A tryptophan on a helix of the target, a bacterial EVE domain-containing protein, offers a binder both a broad ring to lie against and an NH group for hydrogen bonding. Here it faces an 89-residue helical minibinder. None of these designs has been made or assayed: all structures and binding effects are computed.

Target: MSKLVELIRESKSAKKEEMVPTTLRLPVKLNSYVEGLADQLSLSKQEMLLRLVEEGVNAAENELKLDDREEERKKQAAEREMQGKCSFHVLNTNKRHSVEDHEWMIREGVAAAFYDPWKYNIDRLKKGDVVFLYENGVGIVAYGTATGEVLVADHDDDRDETHYQKLQDFKRLSSKPLPAAEIKKTLSRNVVFLRTMSAMPDGQKVLDKLATYERT

Starting binder: SDFDDFFGADDAESEAEIRDLKQQVQVLLQRAAEAKQSGNEEAQALAEQIEQIIRRVLERLQKRQAPAAEVLLDQALGLFYQLKRILKQ

A model of the two together, with the target as the first chain:
Amino acid sequence: MSKLVELIRESKSAKKEEMVPTTLRLPVKLNSYVEGLADQLSLSKQEMLLRLVEEGVNAAENELKLDDREEERKKQAAEREMQGKCSFHVLNTNKRHSVEDHEWMIREGVAAAFYDPWKYNIDRLKKGDVVFLYENGVGIVAYGTATGEVLVADHDDDRDETHYQKLQDFKRLSSKPLPAAEIKKTLSRNVVFLRTMSAMPDGQKVLDKLATYERT
Amino acid sequence: SDFDDFFGADDAESEAEIRDLKQQVQVLLQRAAEAKQSGNEEAQALAEQIEQIIRRVLERLQKRQAPAAEVLLDQALGLFYQLKRILKQ
Repeated sequence: MSKLVELIRESKSAKKEEMVPTTLRLPVKLNSYVEGLADQLSLSKQEMLLRLVEEGVNAAENELKLDDREEERKKQAAEREMQGKCSFHVLNTNKRHSVEDHEWMIREGVAAAFYDPWKYNIDRLKKGDVVFLYENGVGIVAYGTATGEVLVADHDDDRDETHYQKLQDFKRLSSKPLPAAEIKKTLSRNVVFLRTMSAMPDGQKVLDKLATYERT
Repeated sequence: SDFDDFFGADDAESEAEIRDLKQQVQVLLQRAAEAKQSGNEEAQALAEQIEQIIRRVLERLQKRQAPAAEVLLDQALGLFYQLKRILKQ
């Protein structure tokens, strides 16, 4: 997927990619679907068809290399298990989208996410992982250790659209959140926490900072 | 000091990040399409805004500008929450 997107960008930047004219006759129903999708995405029909063909080629290549992909996935999983064990994550509470969800997470001491596909971020947390709860505009406002047990609840009237885990040793930084500027200083790199959940491989540095932070 | 470690790790992480972002795009487009069929005029307007943002996300992904794409997807997520609230009324 991303290699295909990269190739498209490079081809357009080169401005010398040769194009071959090709005629397609489409069944009426398929043609209507393509035109509708192009309209939905504000693309020309030609641009939409090109993207669909490129996606089809990628899928075909993946199917033709299925055994190689299976072995590569097994190798990567083994490497993750051996190197392991990224233990640190930042979970955006998304307070600007739902104050209620944010407050529930802090009050109950849980790592939570809502709706497909964001809720499945919680399913990737393993027992012992440290989760920093991040509030945009404020910083890290709480943290704790995942239990590894995924719990499921409704979100409002939507069945099973909340996934969450309890956080052990939960610490609230109510009076002194750790702002983005301090995180940047601690990690010696710029950080952006807009995704629902992000890995923080160097998170031990932040945890060490937090151990002394409230005393200053 | 090993150039292969330096470049190889970046490529693998970028591919996974782009894949995750594209999955979010697909879900949001499906949600927008469903909302346009709801018969609710306000929901249809929100769905159209989501679609406009998603087009910009795809343009940013084509340019390999993942941080900019993430900013735009965050905006779309906010509109999705509004959409859910409207459809519950």

That tryptophan is W118. At the start, binder helix 1 meets it and target P117, while helix 3 runs past target L194, H97 and Y115. Each round mutates the reference, the best design so far.

## Round 1: I86T

Is the I86T variant predicted to bind worse than the reference?

Prediction: No, they are comparable. Neither isoleucine nor the smaller, polar threonine makes steady target contact from this helix 3 position. The pose shifts, but the reference stays.

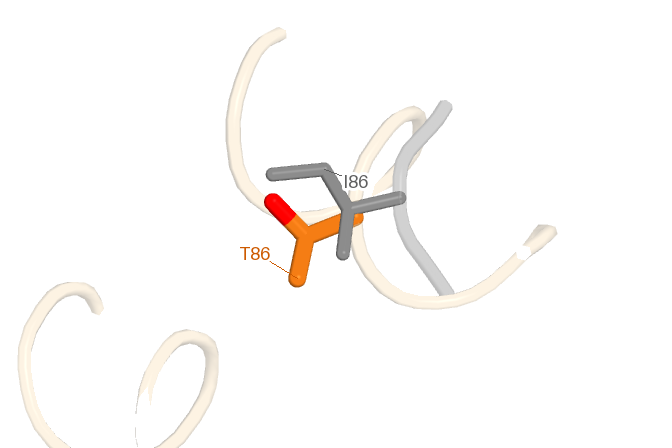
Binder mutation I86T, with no target residue in range; close-ups show old side chains in gray, new ones in orange and target residues in blue. Here and below, any dashes link polar atoms that lie close in one sampled model; the text counts only contacts that most of the models share.

## Round 2: R55Q and K84L

If R55Q and K84L are introduced, does predicted binding go down?

Prediction: No, it holds steady. On helix 2, Q55 gives up the arginine's contact with target L41. On helix 3, L84 still rests against target Y115 but cannot form the lysine's salt bridge to D158. Binder E17 reaches target R195 in the shifted pose. The lost contacts seem dispensable or offset, and neither mutation is kept.

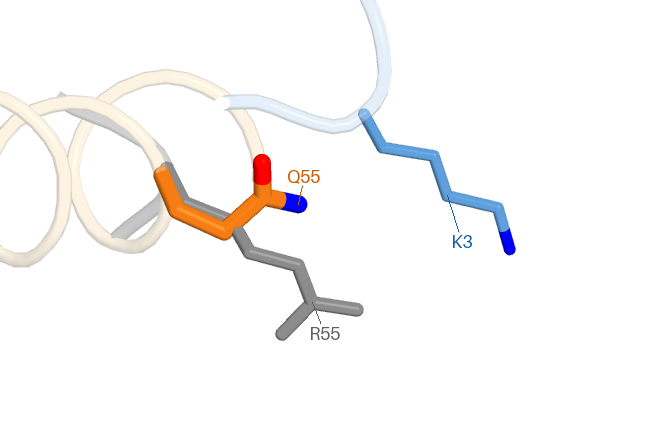
Binder R55Q near target K3, with the old binder overlaid on the new pose.

## Round 3: Q23V and P67I

Does the Q23V/P67I variant show enhanced predicted affinity over the reference?

Prediction: Yes, enhanced. On helix 1, Q23 only grazes target P117, whereas valine settles against its nonpolar ring. On helix 3, I67 brushes target V192, where proline had no steady partner. The pose moves, and binder D20 loses its salt bridge to target R195. Added hydrophobic contact plausibly outweighs that loss, though neither mutation can be credited alone. Both enter the reference.

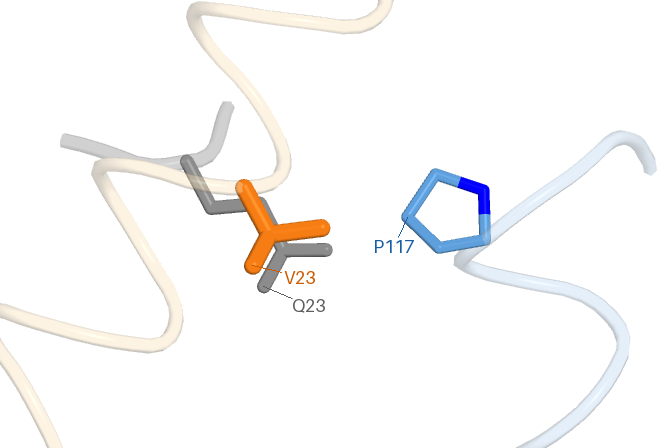
Binder Q23V beside target P117.

## Round 4: D11N

Is D11N expected to bind worse than the reference?

Prediction: No, about equally. This removes a negative charge from helix 1, at a position with no lasting target contact before or after. D11 stays.

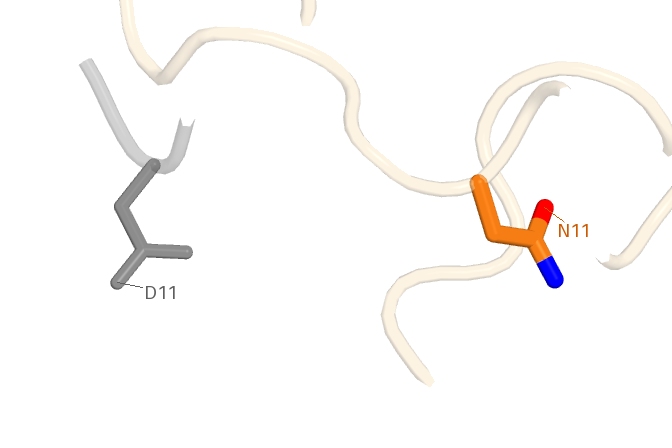
Binder D11N, old binder overlaid on the new pose, with no target residue in range.

## Round 5: E70L

With E70L in place, does modelled binding drop?

Prediction: No, it goes up. On helix 3, glutamate lies against target R195 without forming a salt bridge. Leucine keeps that contact and adds target L194, so a nonpolar side chain probably suits this surface better. The pose also adjusts, and binder Y81 gains a hydrogen bond to target N94. E70L is carried forward.

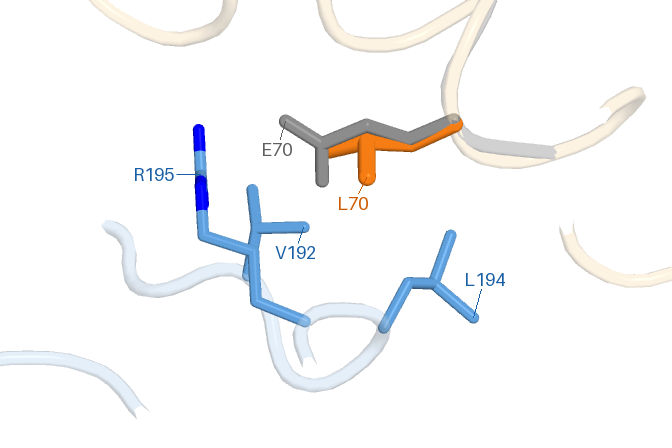
Binder E70L with target V192, L194 and R195, old binder overlaid on the new pose.

## Round 6: Q24R and L58Q

Do Q24R and L58Q enhance predicted affinity?

Prediction: No, it is greatly diminished. On helix 1, R24 still touches target W118 but loses the glutamine's hydrogen bond, and the pose shifts. Arginine cannot accept a bond from the ring NH, which may explain the drop. However, L58Q, which contacts the target in neither form, could instead unsettle the binder by making helix 2 more polar. Both are discarded.

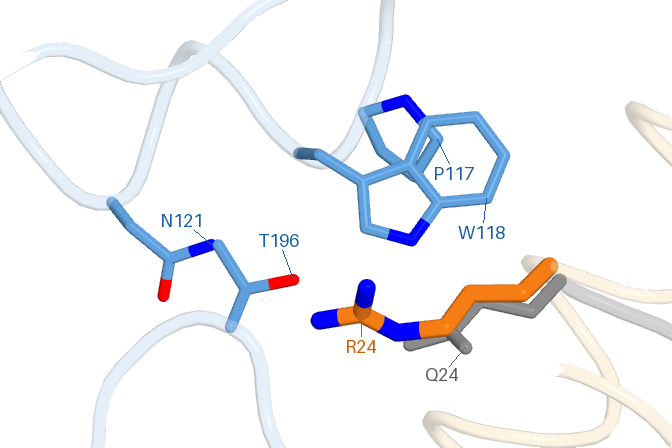
Binder Q24R with target P117, W118, N121 and T196.

## Round 7: G78D and F80I

Is the G78D/F80I variant a worse predicted binder than the reference?

Prediction: Yes, far worse. Both sit on helix 3. D78 presses on target H97, which glycine only skims, and I80 touches W118 as well as the phenylalanine's partner, Y115. In the altered pose, binder V27 gains target D116, but Q24 loses its hydrogen bond and packing with W118, and I67 leaves V192. The new contacts seem to come at the cost of the wider fit. Neither mutation is kept.

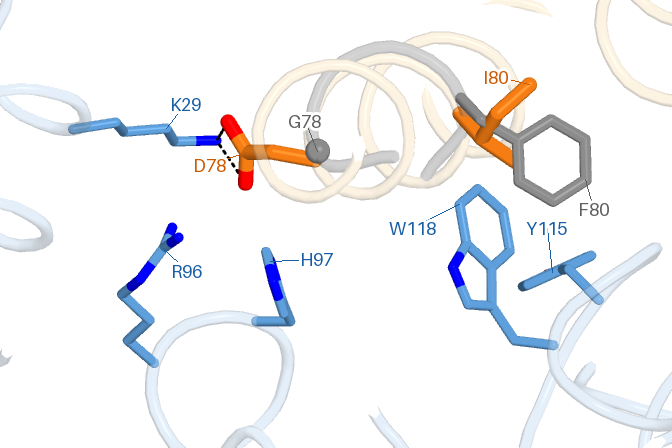
Binder G78D and F80I with target K29, R96, H97, Y115 and W118, old binder overlaid on the new pose.

## Round 8: A16E

If A16E goes in, does computed binding fall?

Prediction: No, it holds steady. The pose shifts, but the added charge on helix 1 finds no steady target partner, just as alanine has none. The reference is unchanged.

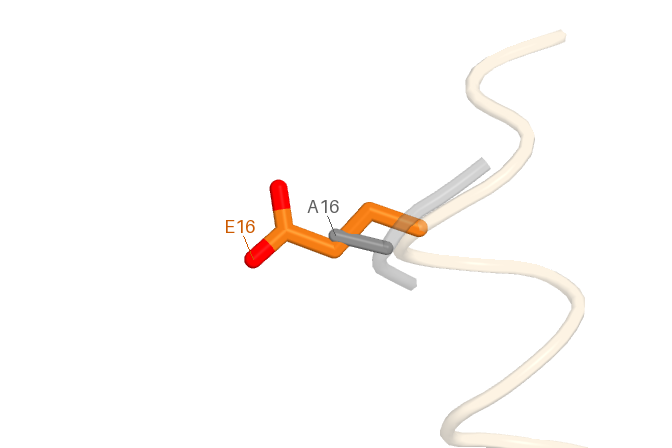
Binder A16E, with no target residue in range.

## Round 9: Q24E

Does Q24E show higher predicted affinity than the reference?

Prediction: No, comparable. Glutamate matches glutamine's shape and preserves both the packing and the hydrogen bond with target W118. Set beside round 6, this suggests that an accepting oxygen matters here more than neutrality. Q24 stays.

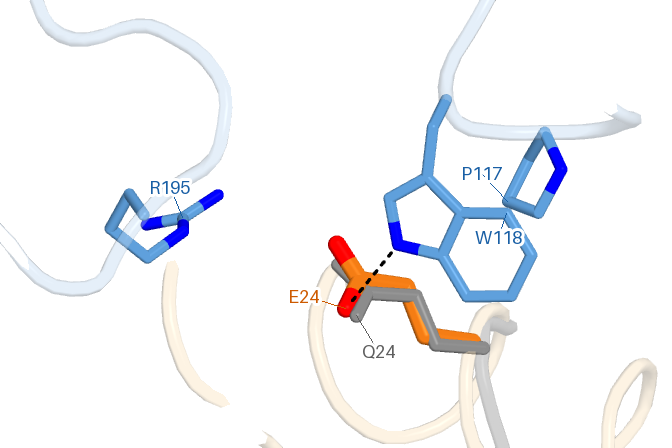
Binder Q24E with target P117, W118 and R195.

## Round 10: F80I

Is F80I alone predicted to bind worse than the reference?

Prediction: Yes, far worse. Phenylalanine lies against target Y115, while isoleucine here holds no steady contact. The pose slips: binder Q24 trades W118 for P117, V27 gains D116, and I67 loses V192. F80I is thus enough to cause a drop like that of round 7, leaving G78D's effect unknown. The flat ring probably helps seat the whole binder, and F80 stays.

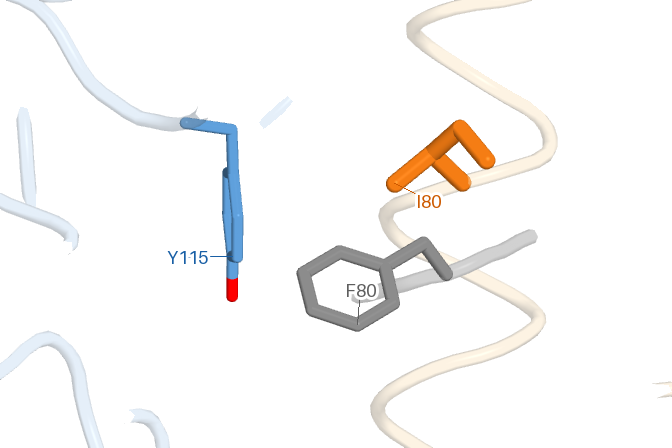
Binder F80I beside target Y115.

## Round 11: L77V

Does introducing L77V lower predicted binding?

Prediction: No, it stays level. With a shift in pose, the shorter valine on helix 3 still reaches target H97 and W118. This nonpolar position apparently allows some variation in size. The reference keeps L77.

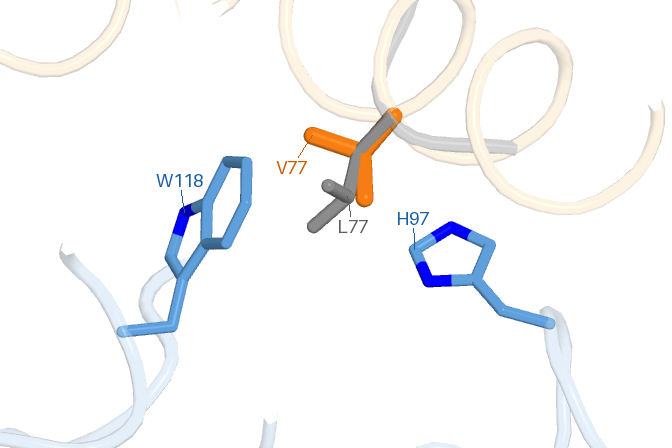
Binder L77V with target H97 and W118, old binder overlaid on the new pose.

## Round 12: E51N

Does E51N improve on the reference's modelled affinity?

Prediction: No, they are comparable. On helix 2, E51 has no steady contact in the current reference. Asparagine touches and hydrogen-bonds to target Q40, as does binder L29, through its backbone, in the shifted pose. The contacts do not explain why no gain follows. E51N is dropped.

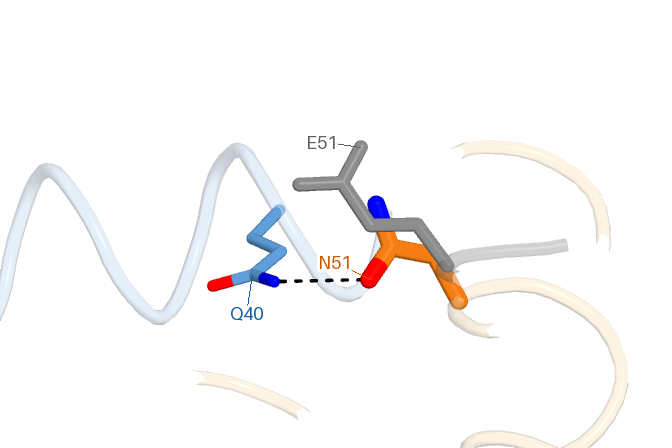
Binder E51N beside target Q40.

## Round 13: Y81Q

Is Y81Q expected to be a worse binder than the reference?

Prediction: Yes, far worse. From helix 3, tyrosine nestles against target H97, S98 and Y115 and hydrogen-bonds to N94. With glutamine, no reliable binding pose emerges. Glutamine can form hydrogen bonds too, so the ring's bulk and reach are probably what it lacks. Y81 stays.

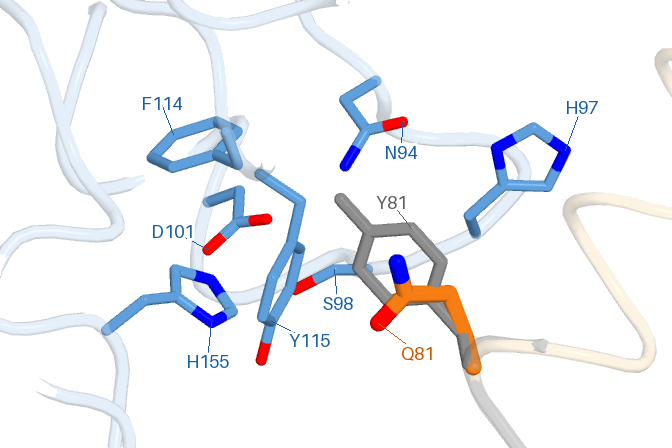
Binder Y81Q, overlaid on the earlier design's pose, with target N94, H97, S98, D101, F114, Y115 and H155.

## Round 14: K22Y

If K22Y is introduced, does predicted binding decline?

Prediction: No, it holds steady. Neither side chain engages the target steadily from this helix 1 position. Elsewhere, binder F7 gains a backbone hydrogen bond to target K184, without evident benefit. K22 stays.

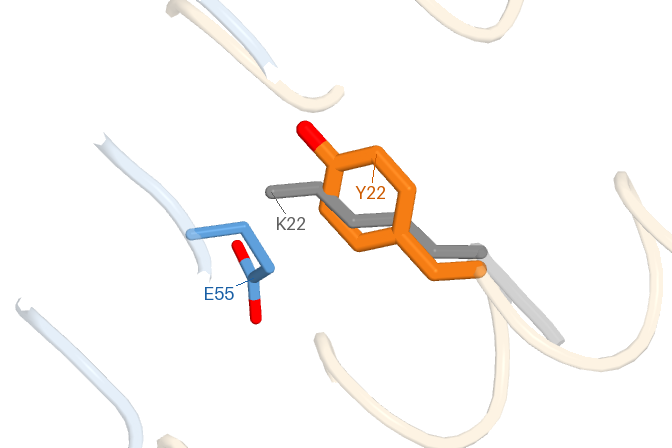
Binder K22Y near target E55.

## Round 15: E17I

Does the E17I variant show enhanced computed affinity?

Prediction: Yes, enhanced. On helix 1, a salt bridge to target R195 gives way to isoleucine packing against the same arginine. As the pose shifts, binder Q24 adds target P117 and L70 lets go of R195. Arginine has a nonpolar stem, and covering it may be worth more than this charge pair. E17I joins the reference.

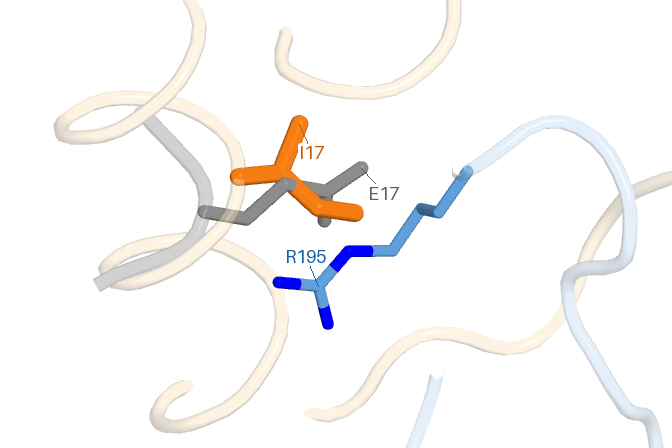
Binder E17I beside target R195, old binder overlaid on the new pose.

## Round 16: D5A and V71I

Is the D5A/V71I variant predicted to bind worse than the reference?

Prediction: No, they are comparable. In a binder loop, alanine loses the aspartate's glancing contacts with target Y134, V191, V192 and F193. On helix 3, isoleucine firms up valine's faint contact with target L194, and the pose shifts. The effects may be small or may cancel. Neither mutation is kept.

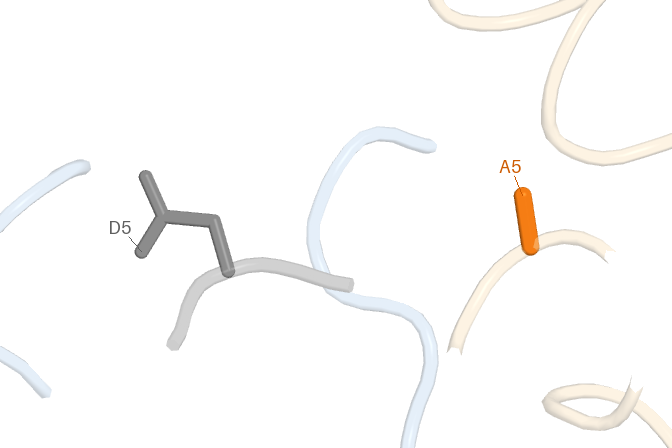
Binder D5A, old binder overlaid on the new pose, with no target residue in range.

## What the target wants

The best design carries E17I, Q23V, P67I and E70L. Its modelled interface is confident, and it is predicted to bind far better than the start.

Final binder: SDFDDFFGADDAESEAIIRDLKVQVQVLLQRAAEAKQSGNEEAQALAEQIEQIIRRVLERLQKRQAIAALVLLDQALGLFYQLKRILKQ

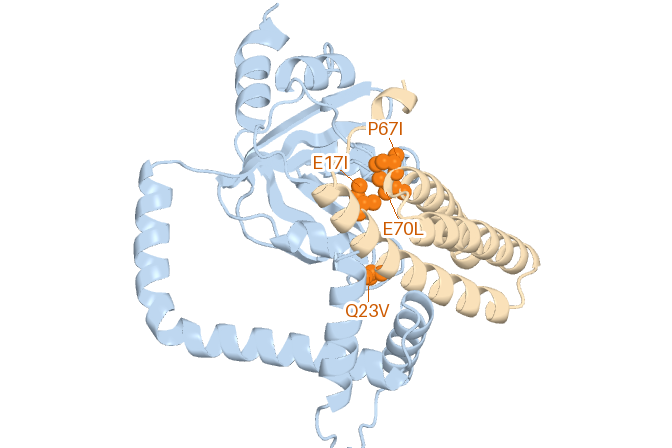
The final complex, with the target pale blue, the binder pale orange and side chains changed from the start as orange spheres.

The predictions favor aromatic rings at binder 80 and 81: phenylalanine against target Y115, and tyrosine reaching N94, H97, S98 and Y115. Target W118 appears to want a hydrogen-bond acceptor at binder 24, either glutamine or glutamate, with leucine or valine at 77.

They also favor nonpolar side chains at binder 17 and 70, against target R195 and L194, and at 23 and 67, tested only together, against P117 and V192. In the final model, binder E13 and D20 supply salt bridges to R195, and D74 bonds to target R96 and H97, though these positions are untested.

Avoid replacing the ring at 80 with isoleucine or the ring at 81 with glutamine, and avoid combining Q24R with L58Q. Expect little from mutations at binder 11, 16, 22 or 86, which make no steady contact with the target.